Q: The target is the small subunit of nitrite reductase (NAD(P)H) from Verrucomicrobiota, possibly just one domain of it.

Target sequence: MKKVAQTPFNKICEMNDIPHNAGVCALVDGKQIALFRIGDENELYAISNYDPFSKANVISRGIVGTMGEIPKVASPIYKQQFNLTNGQCIDNPKVSIPTYPIREQGGVVYVSAIENC

Starting nanobody, numbered sequentially along the chain: DVQLVESGGGLVQPGGSLRLSCAASGRTFRRSPVGWFRQAPGKAREFVVAINRFDSTDDAVSLEGRFTISRDNAKNTVYLQINSLRPEDTAVYYCASQRGYTDTFDDDEDWYNYWGQGTLVTVSS

Structure prediction before any mutation:
């Protein structure tokens, strides 16, 4: 588990630049990271933009939804669904993609390229 | 909308203990860091302790480990146990949470997006 002092964050965008219940792609320290703003609480999630099934950087263009309380995104290519809280593919639990720390201050979104545990 | 409500404040004697509660609405509370802050009369608000969704914690070094945070997800509640109370611990105590999904947390209040109204702790001199 990482402590705050060891996690660098990059200033990325305004929160309103991330459309509600949708995603955008950001370049964070050379990594393509998909950012999502979800639900009435404006939950923020950051996940790899790379879809290992289609081998393309397309996750930010995916369709968001929920499975019960679990926020998810479906890749636009082959429709594999990824759990936004841990990056696990719902349909194939042995496949996961990284998630990244994301937070907000004064309407500005910050993302770290150091993966969540 | 997320709503945080602190309770458990009151008047205590030096050397005593007190347990504060922070009850929350919404699921973000369980997925994001929660912190406790305090503001003594005439002073800036300062960080006390935080907990992430995995129950990993980080506290202010100056408080010498006297403040312990814990979480009860079934009750959607976070607690602050305060031990060995001193007159300088007199303050309004606030709980706060972040909107972002992260396993890290921060001692800077500007990263916390939702705040309770606070509960007053008075330690007699």

A: Every structure and binding effect here is a computed prediction, not a measurement.

Q: The binder's P33, in CDR1, has no steady target contact. Would P to I at position 33 help or hurt the predicted interaction?

A: Help, and this variant becomes the running best. I33 makes no steady contact either, so the effect is probably indirect, perhaps through loop shape. The binder's CDR3 gains hydrogen bonds to target T7, N42 and Q105, while CDR1 loses some polar contacts.

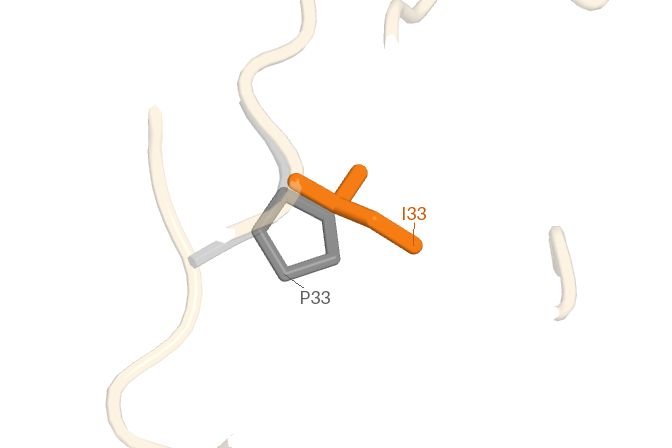
P to I at position 33, with the old side chain gray and the new one orange; target residues, blue in close-ups, are too distant to appear here. The close-ups each come from a single predicted structure, whose polar contacts are dashed; the description keeps to bonds found in a majority of the models.

Q: In CDR3, T104 packs against target Q6 and T7, hydrogen-bonding to T7, while W111 lies against target R103, E104, Q105 and Y110. If the binder carried T to I at position 104 and W to M at position 111, would predicted binding get stronger?

A: No, it would weaken greatly, with no reliable pose. Losing the hydroxyl, the broad aromatic ring or both could be responsible.

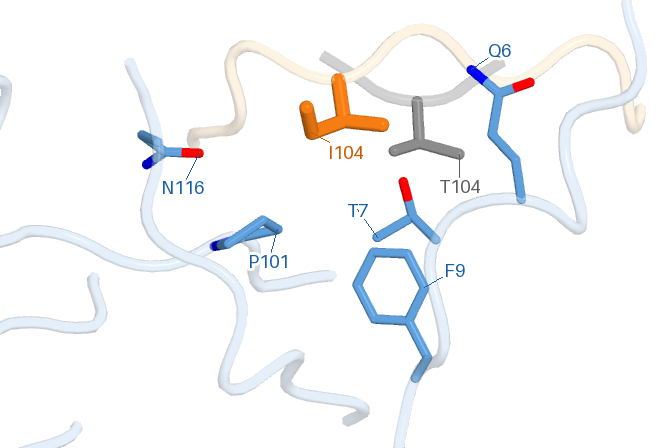
T to I at position 104, beside target Q6, T7 and F9.

Q: The binder's R99, in CDR3, forms a salt bridge with target E104, hydrogen-bonds to the E41 and N42 backbones, and rests on M15 and L44. Its Y114 bonds to the target's E41 backbone. Summarise the predicted consequence of R to V at position 99 with Y to M at position 114.

A: Reduced binding. V99 makes only a backbone hydrogen bond with target E104, and M114 has no steady contact. Valine probably lacks the reach and charge for this acidic patch, though either change could contribute.

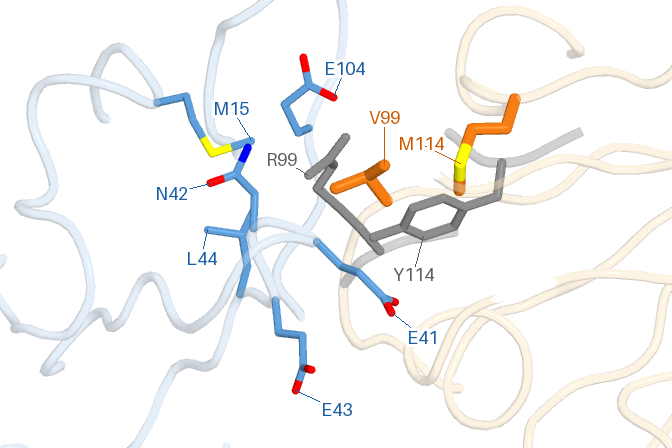
R to V at position 99 and Y to M at position 114, near target E41, N42 and E104.

Q: In CDR3, G100 grazes target L44 and I102, while Y101 sits against target Y45 and T85 and pairs backbones with I102. True or false: with G to L at position 100 and Y to Q at position 101, the variant is predicted to bind less tightly than the running best.

A: True, far less tightly, and no convincing pose emerges. Leucine may crowd the space where the backbones meet, but the changes are not separated here.

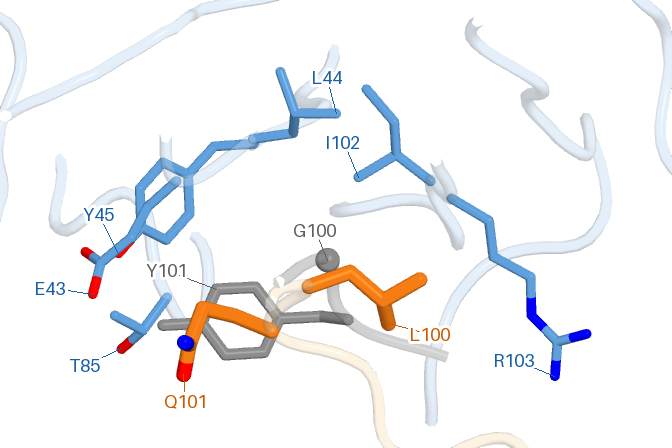
G to L at position 100 and Y to Q at position 101, near target L44, Y45 and I102.

Q: The binder's N113, in CDR3, hydrogen-bonds to target E104. Does N to R at position 113 improve predicted recognition?

A: No, recognition worsens. R113 only brushes target E104 despite its opposite charge, which suggests that a short, well-placed hydrogen-bonding group matters more here.

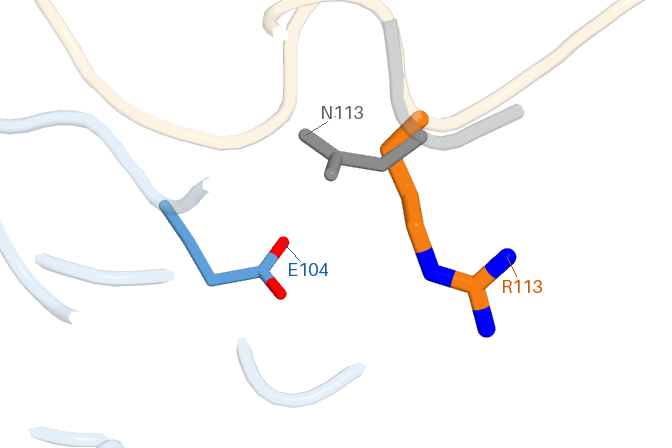
N to R at position 113, beside target E104.

Q: The binder's R27, in CDR1, forms a salt bridge with target E43, and its R99 forms one with target E104. Quick check on R to F at position 27 with R to H at position 99: predicted gain, loss or wash?

A: Loss. F27 rests on target E43, and H99 still reaches M15, N42 and E104, but both salt bridges disappear. Largely neutral rings probably suit these glutamates less well.

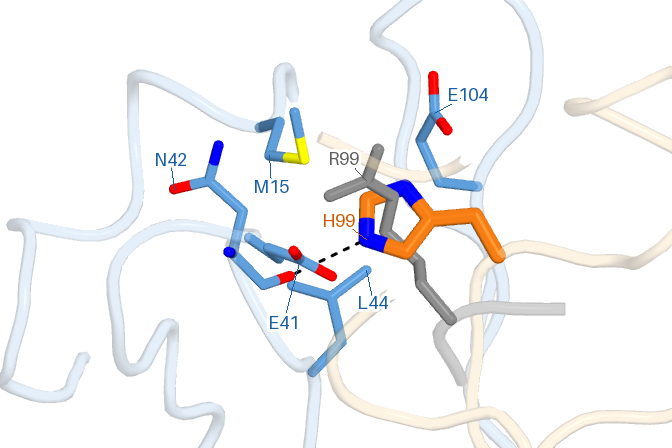
R to H at position 99, near target M15, N42 and E104.

Q: The binder's W111 covers target R103, E104, Q105 and Y110, and its Y114 touches target E41. Would W to A at position 111 with Y to K at position 114 help or hurt in the predictions?

A: Hurt badly, leaving no trustworthy pose. Alanine presumably cannot cover the surface that tryptophan does, though the lysine may share the blame.

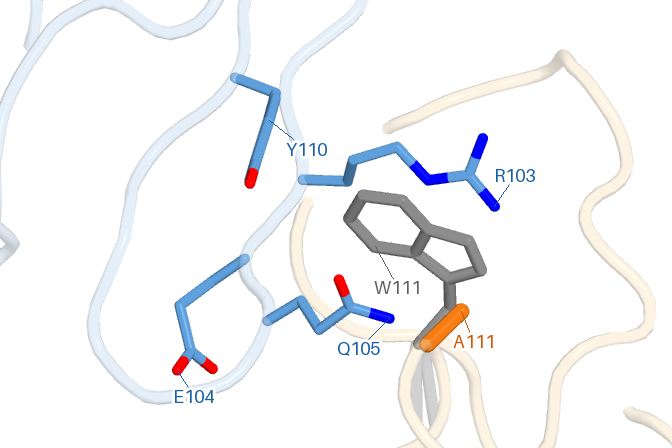
W to A at position 111, overlaid on the earlier design's pose, near target R103, E104, Q105 and Y110.

Q: F54 in CDR2 touches target C117, and D110 in CDR3 rests on target Q105. If the binder carried F to K at position 54 and D to S at position 110, would predicted binding get stronger?

A: Yes, and both changes enter the running best. S110 adds a hydrogen bond to target Q105, while K54 only skims C117. The small hydroxyl may suit the glutamine better, but neither change is tested alone.

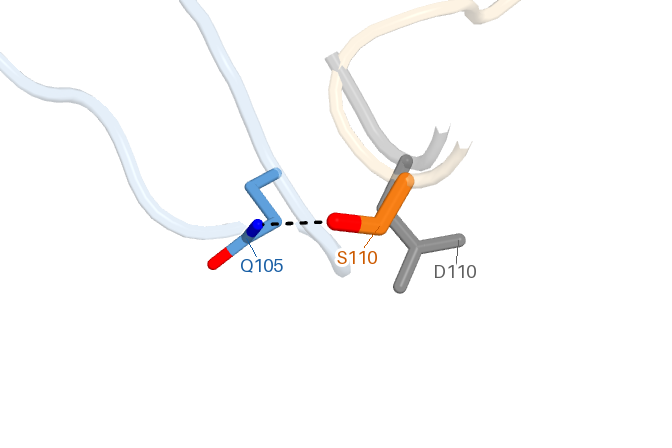
D to S at position 110, beside target Q105.

Q: The binder's S110 now bonds to target Q105, and its W111 still spans target R103 to Q105 and Y110. Summarise the predicted consequence of S to E at position 110 with W to F at position 111.

A: Greatly reduced binding. The binder's E110 keeps the bond to Q105, but F111 loses target E104 and Y110. The smaller ring is the likelier cause.

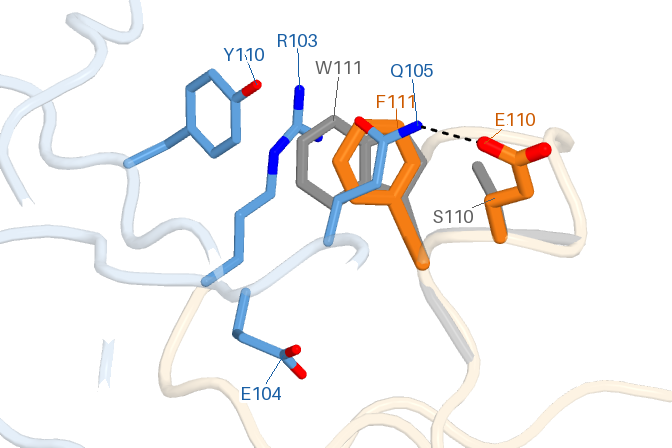
S to E at position 110 and W to F at position 111, near target Q105 and Y110.

Q: The binder's R99 and N113 both bond to target E104. True or false: R to V at position 99 with N to E at position 113 is predicted to bind less tightly than the running best.

A: True, by a wide margin, and the pose is uncertain. Removing a positive charge and adding a negative one beside target E104 plausibly turns attraction into repulsion.

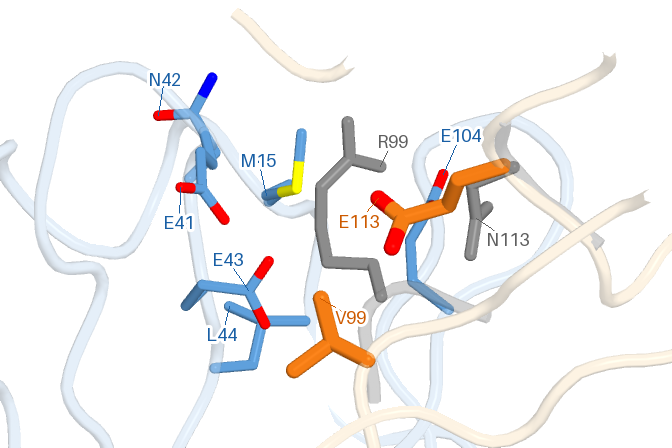
R to V at position 99 and N to E at position 113, overlaid on the earlier design's pose, near target E104.

Q: The binder's R99 reaches target E41, N42 and E104, and its W111 lies across R103 to Q105. Does R to P at position 99 with W to F at position 111 improve predicted recognition?

A: No, recognition worsens sharply, with no dependable pose. Proline offers no charge and restricts the backbone, which may compound the loss of ring surface.

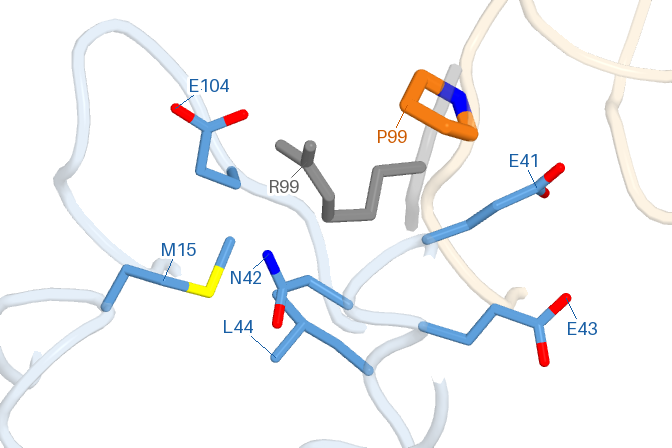
R to P at position 99, near target E41, N42 and E104.

Q: The binder's R31, in CDR1, bonds to the target's E69 backbone and leans on T85. For R to Y at position 31, is the prediction a gain, loss or wash?

A: Gain, making this the running best. Y31 keeps only the packing on target T85. Farther away, the binder's D58 gains a salt bridge with target K2, while its R30 loses one with E69. These contacts don't clearly explain the improvement.

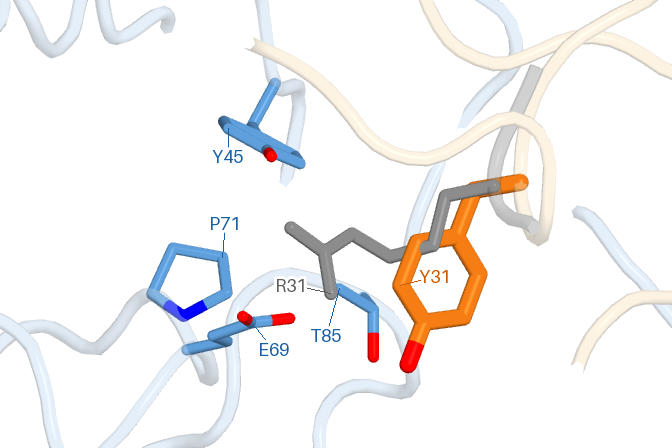
R to Y at position 31, near target Y45, E69 and T85.

Q: The binder's F105, in CDR3, has no steady target contact. Would F to L at position 105 help or hurt predicted binding?

A: Neither, really, so the running best stands. L105 also stays clear of the target, which probably explains the tolerance.

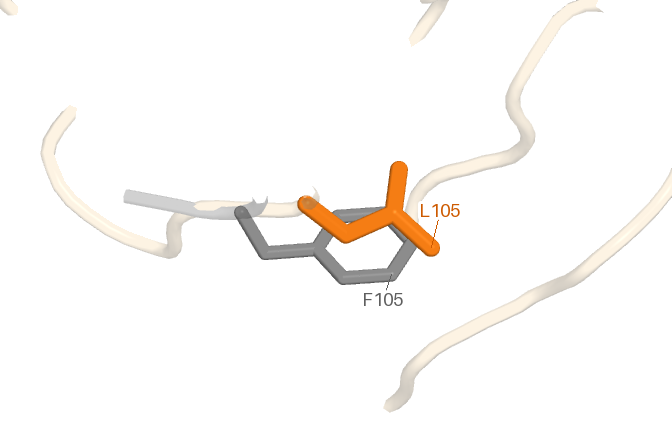
F to L at position 105, with no target residue near enough to show.

Q: S56 in CDR2 makes no steady contact, and Y114 bonds to the target's E41 backbone. If the binder carried S to D at position 56 and Y to F at position 114, would predicted binding get stronger?

A: Yes, and the running best takes both. D56 remains away from the target, F114 just grazes target E41, and the binder's Y101 regains packing on target Y45. The hydroxyl at 114 seems dispensable, but the source of the gain is unclear.

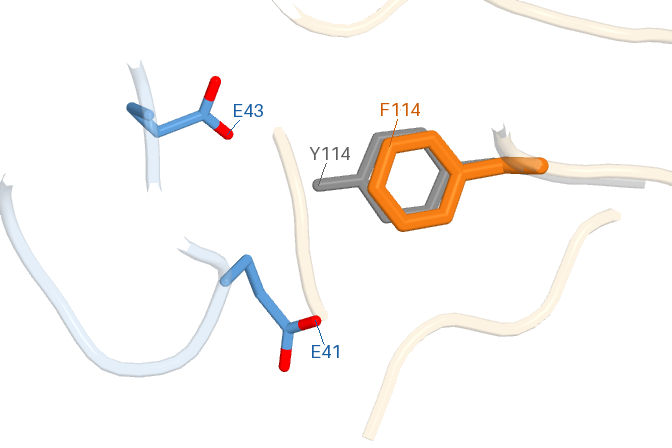
Y to F at position 114, near target E41 and E43.

Q: The binder's R99 has its salt bridge to target E104, and its N113 hydrogen-bonds to the same residue. Summarise the predicted consequence of R to Q at position 99 with N to A at position 113.

A: Much reduced binding. Q99 keeps the bonds to the target's E41 and N42 backbones but loses the salt bridge and the packing on M15 and L44. A113 has no steady contact. Leaving the target's E104 side chain without either partner is probably costly.

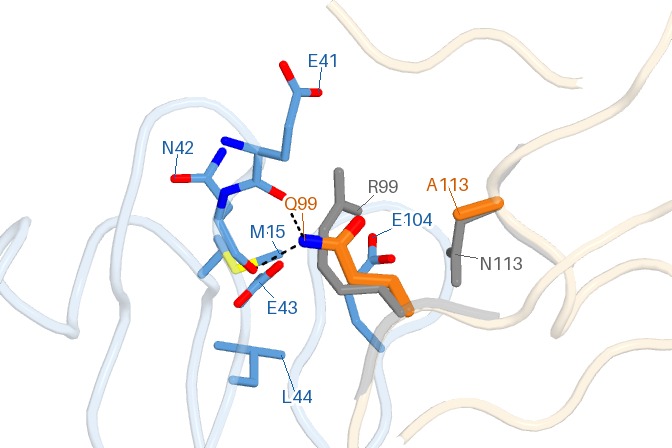
R to Q at position 99 and N to A at position 113, near target N42 and E104.

Q: The binder's R99 engages target E41, N42 and E104, while its Y101 packs against target Y45, T85 and N116. True or false: R to P at position 99 with Y to R at position 101 is predicted to bind less tightly than the running best.

A: True, far less tightly, with no credible pose. Losing arginine at 99 fits the earlier setbacks, so little can be concluded about arginine at 101.

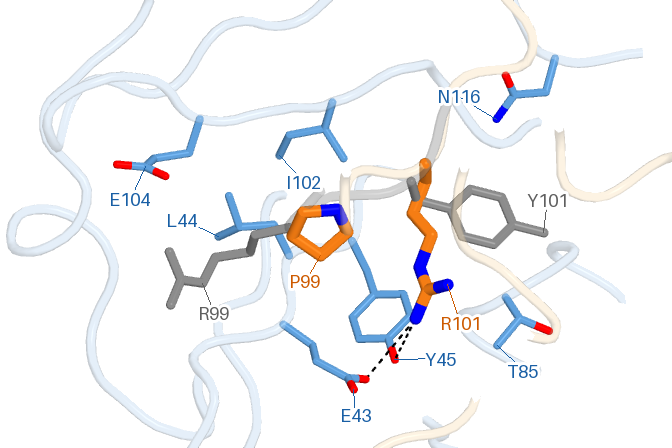
R to P at position 99 and Y to R at position 101, near target Y45, T85 and E104.

Q: D59 in CDR2 has no steady contact, and Y101 pairs backbones with target I102 besides touching Y45, T85 and N116. Does D to Y at position 59 with Y to Q at position 101 improve predicted recognition?

A: No, recognition is about the same, and neither change is kept. Y59 makes no steady contact. Q101 retains target Y45 and the I102 backbone pairing, so the ring may be optional. That points to leucine at 100 as the likelier problem in the earlier pair.

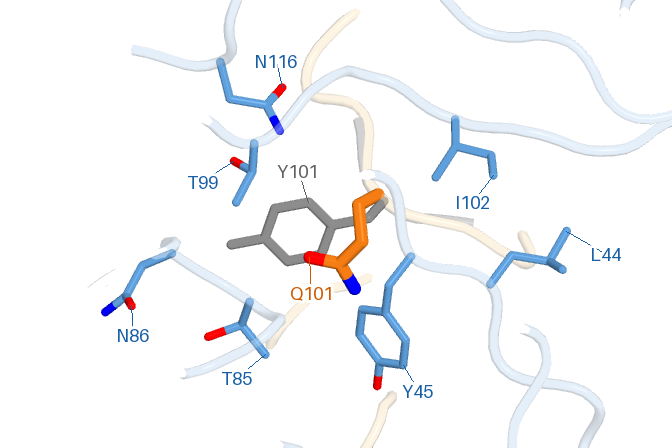
Y to Q at position 101, near target Y45, T85 and I102.

Q: Which design comes out best overall?

A: The one with Y31, I33, K54, D56, S110 and F114. It is predicted to bind far better than the start, with a confidently modelled interface.

Final sequence: DVQLVESGGGLVQPGGSLRLSCAASGRTFRYSIVGWFRQAPGKAREFVVAINRKDDTDDAVSLEGRFTISRDNAKNTVYLQINSLRPEDTAVYYCASQRGYTDTFDDDESWYNFWGQGTLVTVSS

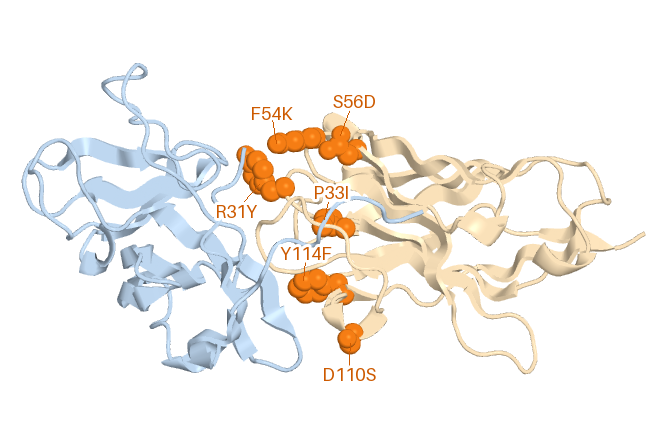
The final complex, with the target pale blue, the binder pale orange and side chains that differ from the start as orange spheres.

Q: What does this target want from a binder?

A: The predictions favor a CDR3 that grips the target's strand from I102 to Q105. On the binder, that means long, positive R99 reaching the acidic patch, broad W111 covering target R103 to Q105 and Y110, and compact N113 bonding to target E104. Every variant replacing one of these fares worse, though only position 113 is changed alone.

Around that core, they favor small G100, backbone pairing at 101, hydroxyls at 104 and 110 for target T7 and Q105, and R27 facing target E43, with less certain support for each. Y31 and I33 each help alone, and phenylalanine suffices at 114.

The predictions argue against removing the charge at 99, shrinking the ring at 111, putting a long charged side chain at 113 and, tentatively, adding bulk at 100.